A phenylalanine on one of the target's helices stood at the centre of this binding site, with nonpolar neighbours close by and charged side chains around the rim. The target was a Tai4 family T6SS amidase immunity protein from Vibrionaceae, and the binder was a helical miniprotein of 93 residues. Nothing was measured: the structures were predicted, and each outcome reflects how a model rated a variant's interface.

Target sequence: MEIRRLVGSIGITLCSLSATASPLSTQSDEQLFKNFALASCIATYYKGSDVAKDAITAMQGYREFSELPLESFFEVSYLLEKDDMASYKSKNGSIIELAYCVDFSNSDGVKKLYAKAKSEL

Starting binder: NRKEEAFALIRIAVRLIARGSTDFERIRRLLRRILRLYPGNEEIASLVREILELVDELEEEHHHHHHYMEIVNEIADVIQELLFSLLTAPQTS

Folding the sequences together gives this model.
Amino acid sequence: MEIRRLVGSIGITLCSLSATASPLSTQSDEQLFKNFALASCIATYYKGSDVAKDAITAMQGYREFSELPLESFFEVSYLLEKDDMASYKSKNGSIIELAYCVDFSNSDGVKKLYAKAKSEL
Amino acid sequence: NRKEEAFALIRIAVRLIARGSTDFERIRRLLRRILRLYPGNEEIASLVREILELVDELEEEHHHHHHYMEIVNEIADVIQELLFSLLTAPQTS
């Protein structure tokens, strides 16, 4: 008549997972998509720079941490091809790529692409 | 123009790959068309050839599902680089 059940709680491995929570794993799909759009623009217009190389690596992360369909991320690249950057010239006529890329990531075009991608889940 | 045609070809190829198509020859034909649109552009040609090699690997692995998605992600990465090169390429060959 000695039935002792030792109930050991082994929650240690879950604590290890919380220590690996990168900023990407805590971002919403909407934030990941906007950040993908920004990185895409930077990779395009800063091509050949170290920041463009970092942007390409960041795009891979933003896509891979997202639940959105793969095709949806390519729609950002297709939108970028059609978009008109000429309106972002300074008074001296030079293009302000950073201002354009920030505005592109917040654009109605990118918002509509996200809404479409979300609807296809 | 040739950039618009290249983007259209890539859009179709991406759709086929993303949806798990086994028509690998169709995917190859779409990608090889880009080489003909950009004769003499070694940056674009190098990226297209790398994608074609990954499509060969994708075909070999389509019966081994746990590696298939790794190859799809690699193809996606190289296609993204190809799109960047197309966006910045001169409009003349």

That phenylalanine was Phe74. Binder helix 1 ran past it and the target's Glu71, Glu75 and Tyr78, while helix 4 reached from it across Met59 and Ile56 to Thr44. Mutations below always refer to the binder, and each step was compared with the parent sequence, the best design up to that point.

The first step was R15N+E81W. Arg15 on helix 1 had formed a salt bridge with the target's Glu71, and the binder's Glu81 on helix 4 had only grazed the target's Ile56. The variant scored below the parent sequence. Trp81 rested on Ile56, but Asn15 hardly reached Glu71, and the binder's Arg19 lost its bridge to that glutamate too. Either the lost charge pairing or the bulky tryptophan could have been responsible.

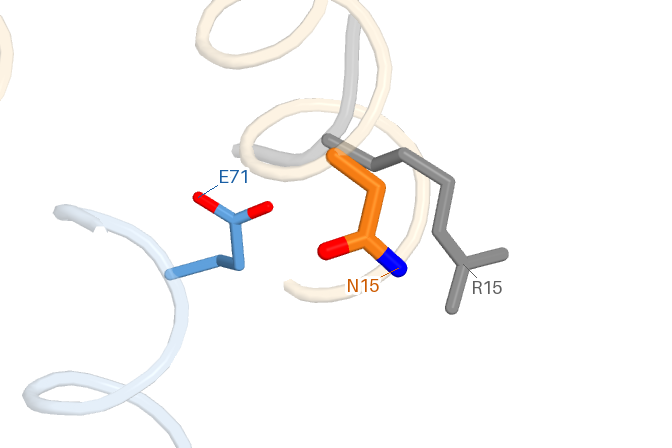
R15N is shown with the target's Glu71, the old side chain in gray, the new one in orange and the target in blue. Dashes in these pictures mark polar contacts in a single prediction; the text counts only contacts that most of the models share.

Next came A18P+I79L. Ala18 had sat against the target's Leu70 and Glu71, and Ile79 against Phe74. This pair scored below the parent sequence. Leu79 still met Phe74, while Pro18 kept only Leu70. Proline lacks the backbone hydrogen that a helix uses for hydrogen bonding, so it may have distorted helix 1, though neither mutation was tested alone.

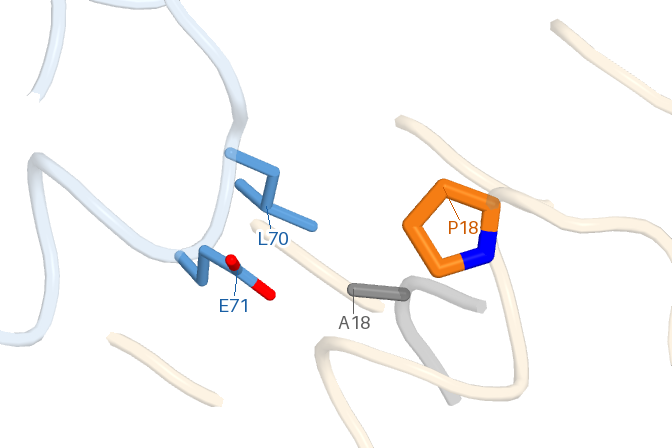
A18P is shown with the target's Leu70 and Glu71.

L87H+T88N altered the end of helix 4, where Leu87 had touched the target's Thr44, Leu80 and Glu81, and Thr88 had touched Thr44 and Lys47. The result scored above the parent sequence and replaced it. His87 lay against Thr44 and Tyr45 and hydrogen-bonded to the target's Glu81, while Asn88 stayed beside Lys47. This partly polar edge plausibly suited a ring that can both pack and hydrogen-bond, although the two mutations shared the credit.

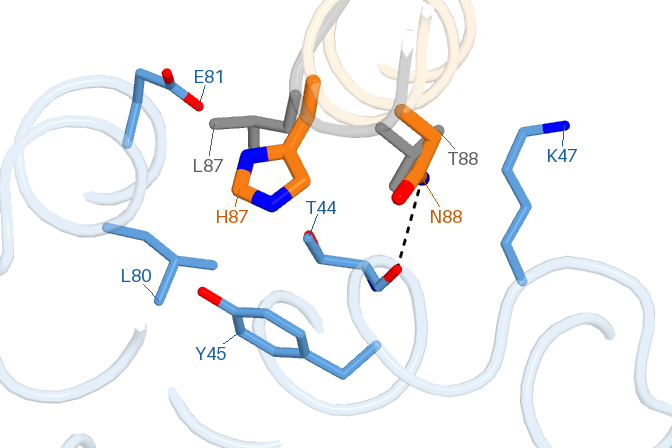
L87H+T88N is shown with the target's Thr44, Tyr45, Lys47, Leu80 and Glu81.

R15K exchanged the arginine that bridged to the target's Glu71 for another positive residue. It scored level with the parent sequence and was not kept. Lys15 made little contact with Glu71, so this bridge appeared dispensable, perhaps because the binder's Arg19 still paired with the same glutamate.

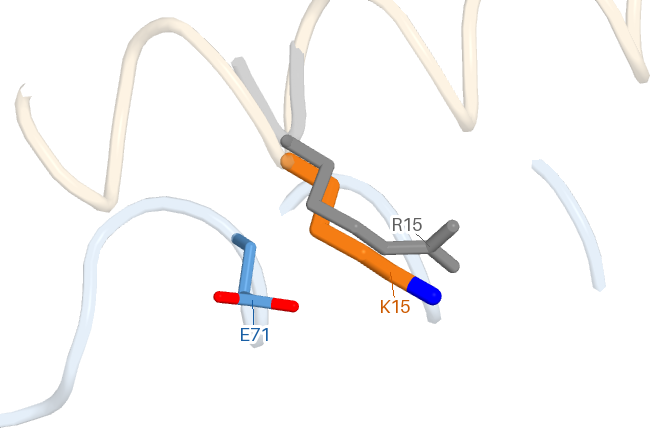
R15K is shown with the target's Glu71.

R15K+Q80F combined that mutation with one on helix 4, where Gln80 had touched the target's Met59 and Phe74 and hydrogen-bonded to its Ser77. Together they scored above the parent sequence, and both were carried forward. Phe80 gave up the hydrogen bond and nestled among the target's Phe36, Met59, Arg63, Phe73 and Phe74. Since R15K alone had been neutral, the gain most likely came from filling this aromatic pocket with a matching ring.

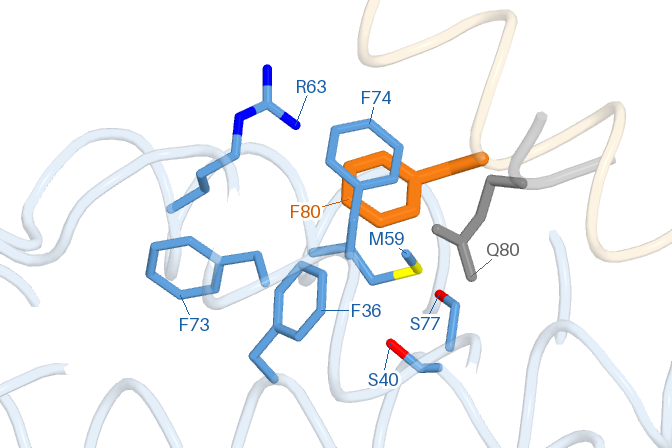
Q80F is shown with the target's Phe36, Met59, Arg63, Phe73, Phe74 and Ser77.

P39S changed a loop proline that had no lasting contact with the target. The variant tied with the parent sequence, which stayed in place. Ser39 also remained clear of the target, so it probably had little influence on the interface.

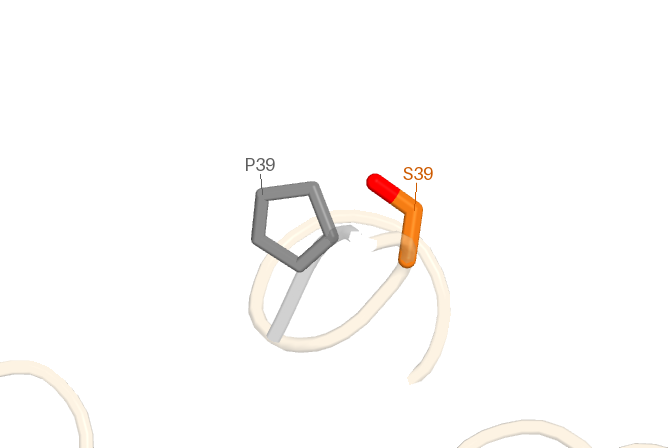
P39S is shown, with no target residue near enough to be drawn.

In R19H+L30D, the binder gave up Arg19, which had bridged to the target's Glu71, and Leu30, which lay away from the interface on helix 2. The score held steady, and neither mutation was retained. His19 hydrogen-bonded to Glu71, apparently an adequate substitute, and Asp30 stayed out of contact.

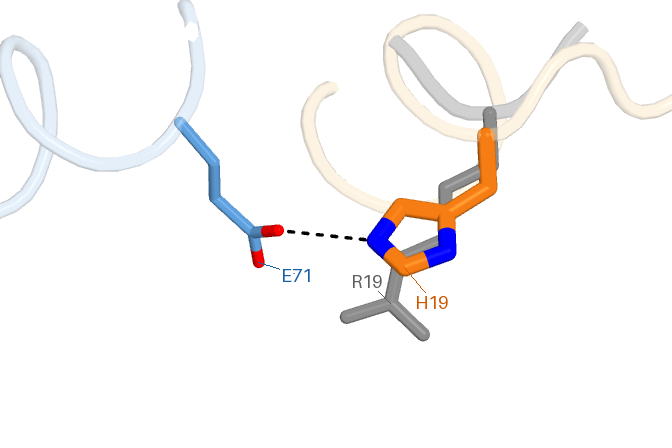
R19H is shown with the target's Glu71.

E50K+D77F followed. Glu50 on helix 3 had no regular partner on the target, whereas Asp77 had hydrogen-bonded to the target's Gln60 and formed a salt bridge with Arg63. This variant scored on a par with the parent sequence and was set aside. Lys50 stayed off the interface, and Phe77 leaned on Met59, Gln60 and Arg63. The added packing may have offset the lost polar bonds.

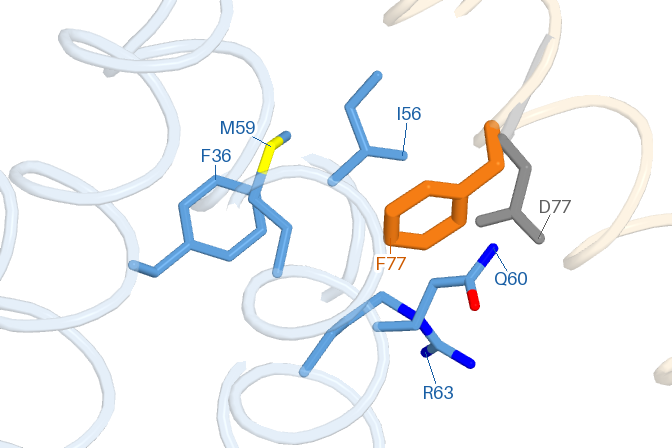
D77F is shown with the target's Met59, Gln60 and Arg63.

E57Q removed a charge from helix 3, at a position with no persistent target contact. It scored neither above nor below the parent sequence and was dropped. Gln57 found no steady partner either, which probably explains the indifference.

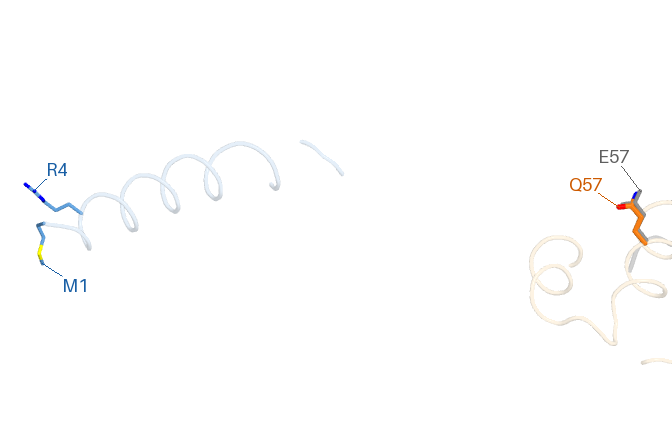
E57Q is shown with the target's Met1 and Arg4.

F84Y added a hydroxyl to the helix 4 ring that had rested among the target's Ala43, Thr44, Ile56 and Met59. The variant scored far below the parent sequence. Tyr84 touched the same residues, so its contacts alone did not explain the drop, though the binder's Asn73 and Phe80 both lost contacts with the target's Arg63. A likely reading is that this snug, mostly nonpolar hollow had neither room nor a good partner for a hydroxyl.

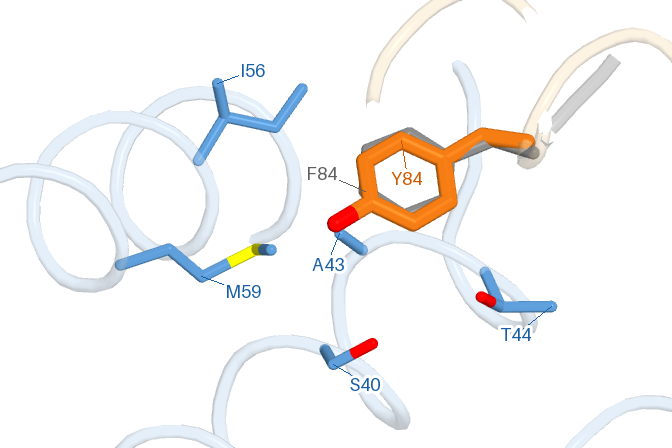
F84Y is shown with the target's Ser40, Ala43, Thr44, Ile56 and Met59.

F84I replaced the same ring with a branched aliphatic side chain. This one scored above the parent sequence and took its place. Ile84 kept Ala43, Ile56 and Met59 and traded Thr44 for Lys47. Nearby, the binder's Glu81 settled against Ile56, and its Asn73 gained a hydrogen bond to Arg63. A smaller hydrophobic residue may have let helix 4 sit more comfortably, which would also fit the cost of tyrosine.

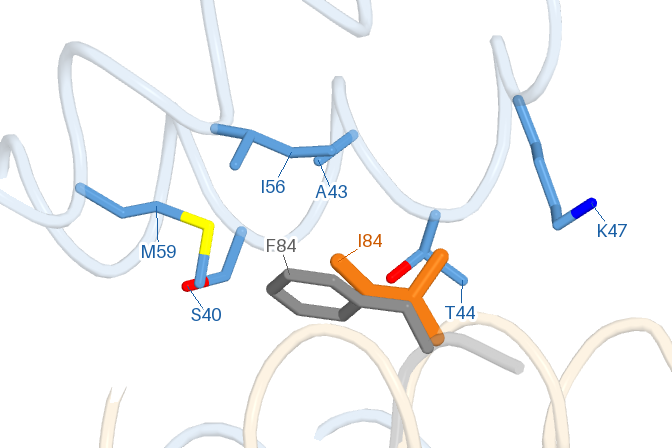
F84I is shown with the target's Ala43, Thr44, Lys47, Ile56 and Met59.

R19E+A76E introduced two glutamates. Arg19 had paired with the target's Glu71, and Ala76 had been tucked against Leu70 and Phe74. The combination scored below the parent sequence. Glu19 lost touch with the target. Glu76 bridged to Arg63 but left Phe74, and the binder's Asn73 lost its hydrogen bonds to Arg63. Repulsion from Glu71, a charge intruding on a nonpolar patch, or both could have outweighed the new salt bridge.

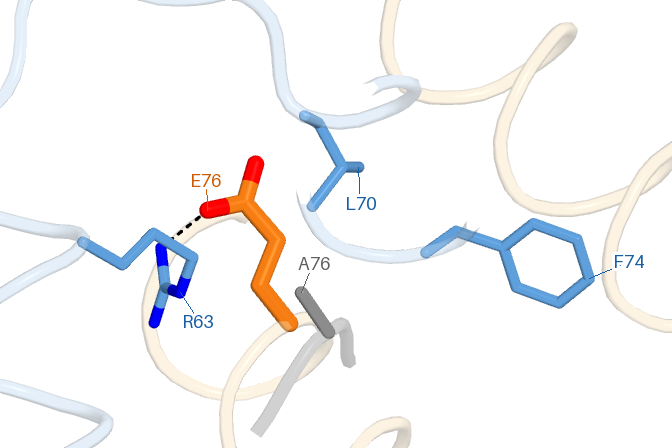
A76E is shown with the target's Arg63, Leu70 and Phe74.

N88R lengthened a residue that had hydrogen-bonded to the backbone of the target's Thr44 and touched Lys47. The score matched that of the parent sequence, so Asn88 remained. Arg88 kept those partners and also reached the backbone of Tyr45. Extra hydrogen bonds at such an edge may earn little, because water competes for them.

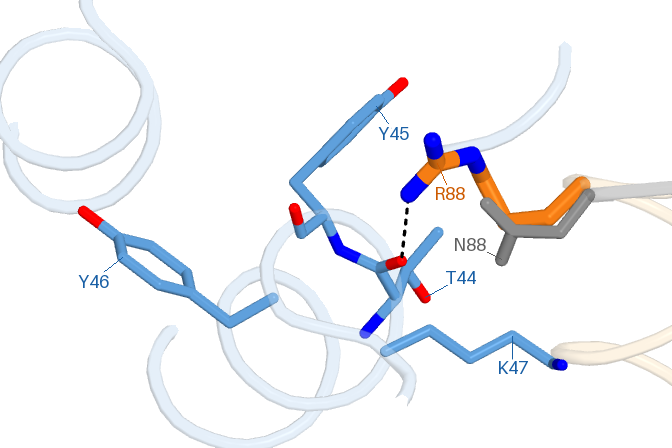
N88R is shown with the target's Thr44, Tyr45, Tyr46 and Lys47.

S85E changed a helix 4 serine that had only brushed the target's Lys47. It scored about even with the parent sequence and was not adopted. Glu85 did form a salt bridge with Lys47, but pairing with a flexible loop lysine seemed to add little.

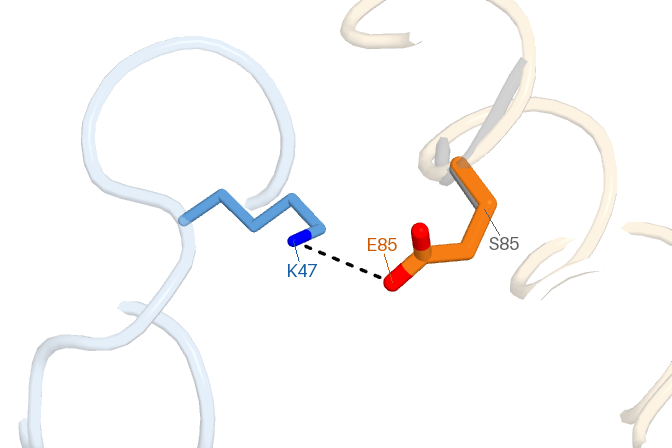
S85E is shown with the target's Lys47.

E43M replaced the helix 3 glutamate that had bridged to the same target lysine. The score was essentially unchanged, and so was the parent sequence. Met43 scarcely reached Lys47, suggesting that losing a bridge here mattered as little as adding one.

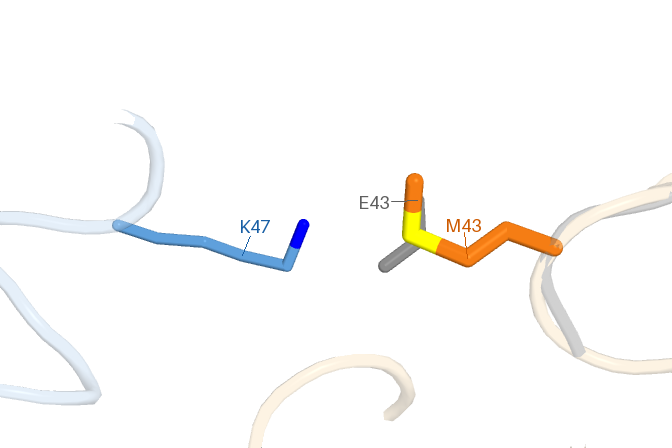
E43M is shown with the target's Lys47.

D77H returned to the aspartate that touched the target's Gln60 and paired with Arg63. The variant scored alongside the parent sequence and was not kept. His77 lay against Ile56 and Gln60 without the salt bridge. As with phenylalanine here, ring packing seemed a fair exchange for the charge.

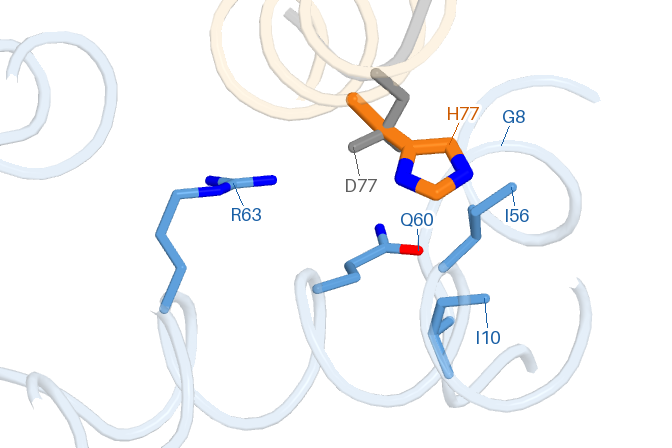
D77H is shown with the target's Ile56, Gln60 and Arg63.

R19H+N88T changed the arginine paired with the target's Glu71 and the asparagine that met Thr44 and Lys47. It drew level with the parent sequence, which was retained. His19 again hydrogen-bonded to Glu71, and the binder's Lys15 now bridged to it. Thr88 touched Thr44 and hydrogen-bonded to Lys47. That the original threonine could return without evident cost hinted that His87 had driven the gain from L87H+T88N.

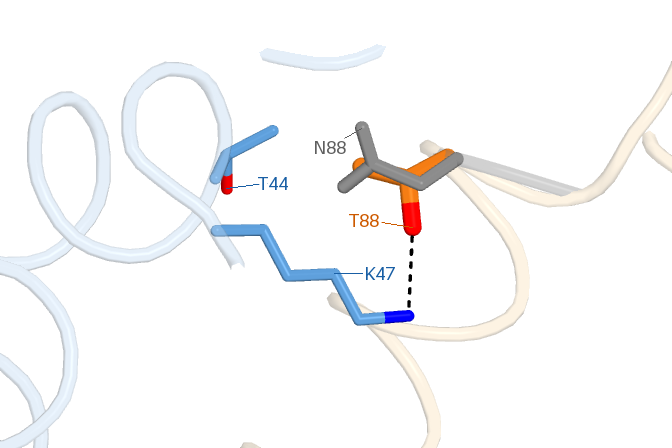
N88T is shown with the target's Thr44 and Lys47.

The best design overall was the one produced by the F84I step, carrying R15K+Q80F+F84I+L87H+N88 in place of the starting residues, with Asn88 coming from T88N. It scored far above the starting binder, and its interface was predicted with confidence.

Final binder: NRKEEAFALIRIAVKLIARGSTDFERIRRLLRRILRLYPGNEEIASLVREILELVDELEEEHHHHHHYMEIVNEIADVIFELLISLHNAPQTS

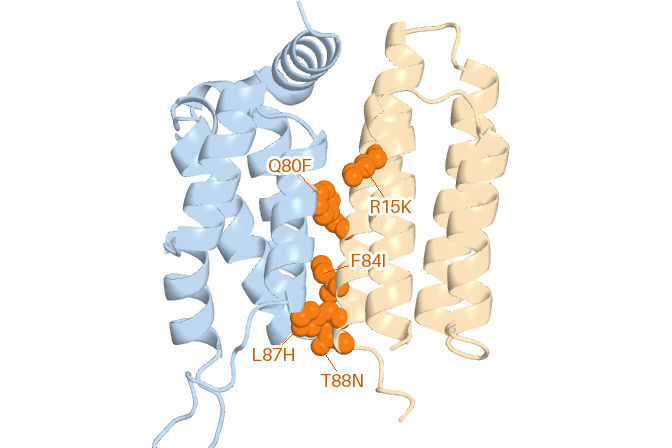
The final complex is shown with the target in pale blue, the binder in pale orange and the side chains that differ from the start as orange spheres.

For this target, the predictions favored an interface carried mainly by binder helix 4. They preferred an aromatic ring at position 80, in the pocket formed by the target's Phe36, Met59, Phe73 and Phe74, and a compact hydrophobic residue at 84, against Ala43, Ile56 and Met59. At 87 they favored a histidine near Thr44, Tyr45 and Glu81, with any of several polar residues at 88. The binder's Val14, Ala76, Ile79 and Leu83 kept Phe74 covered with nonpolar side chains. On helix 1, Phe7 and Arg11 met Tyr78 and Glu75, and either arginine or histidine at 19 served Glu71.

Tyrosine at 84 was the clearest thing to avoid. Proline at 18, glutamates at 19 and 76, and asparagine at 15 with tryptophan at 81 were also suspect, though each was tried only in a pair. Salt bridges at the rim, especially to the target's Lys47, could often be added or removed with little effect, so predicted binding seemed to depend more on how well each side chain fitted the central pockets.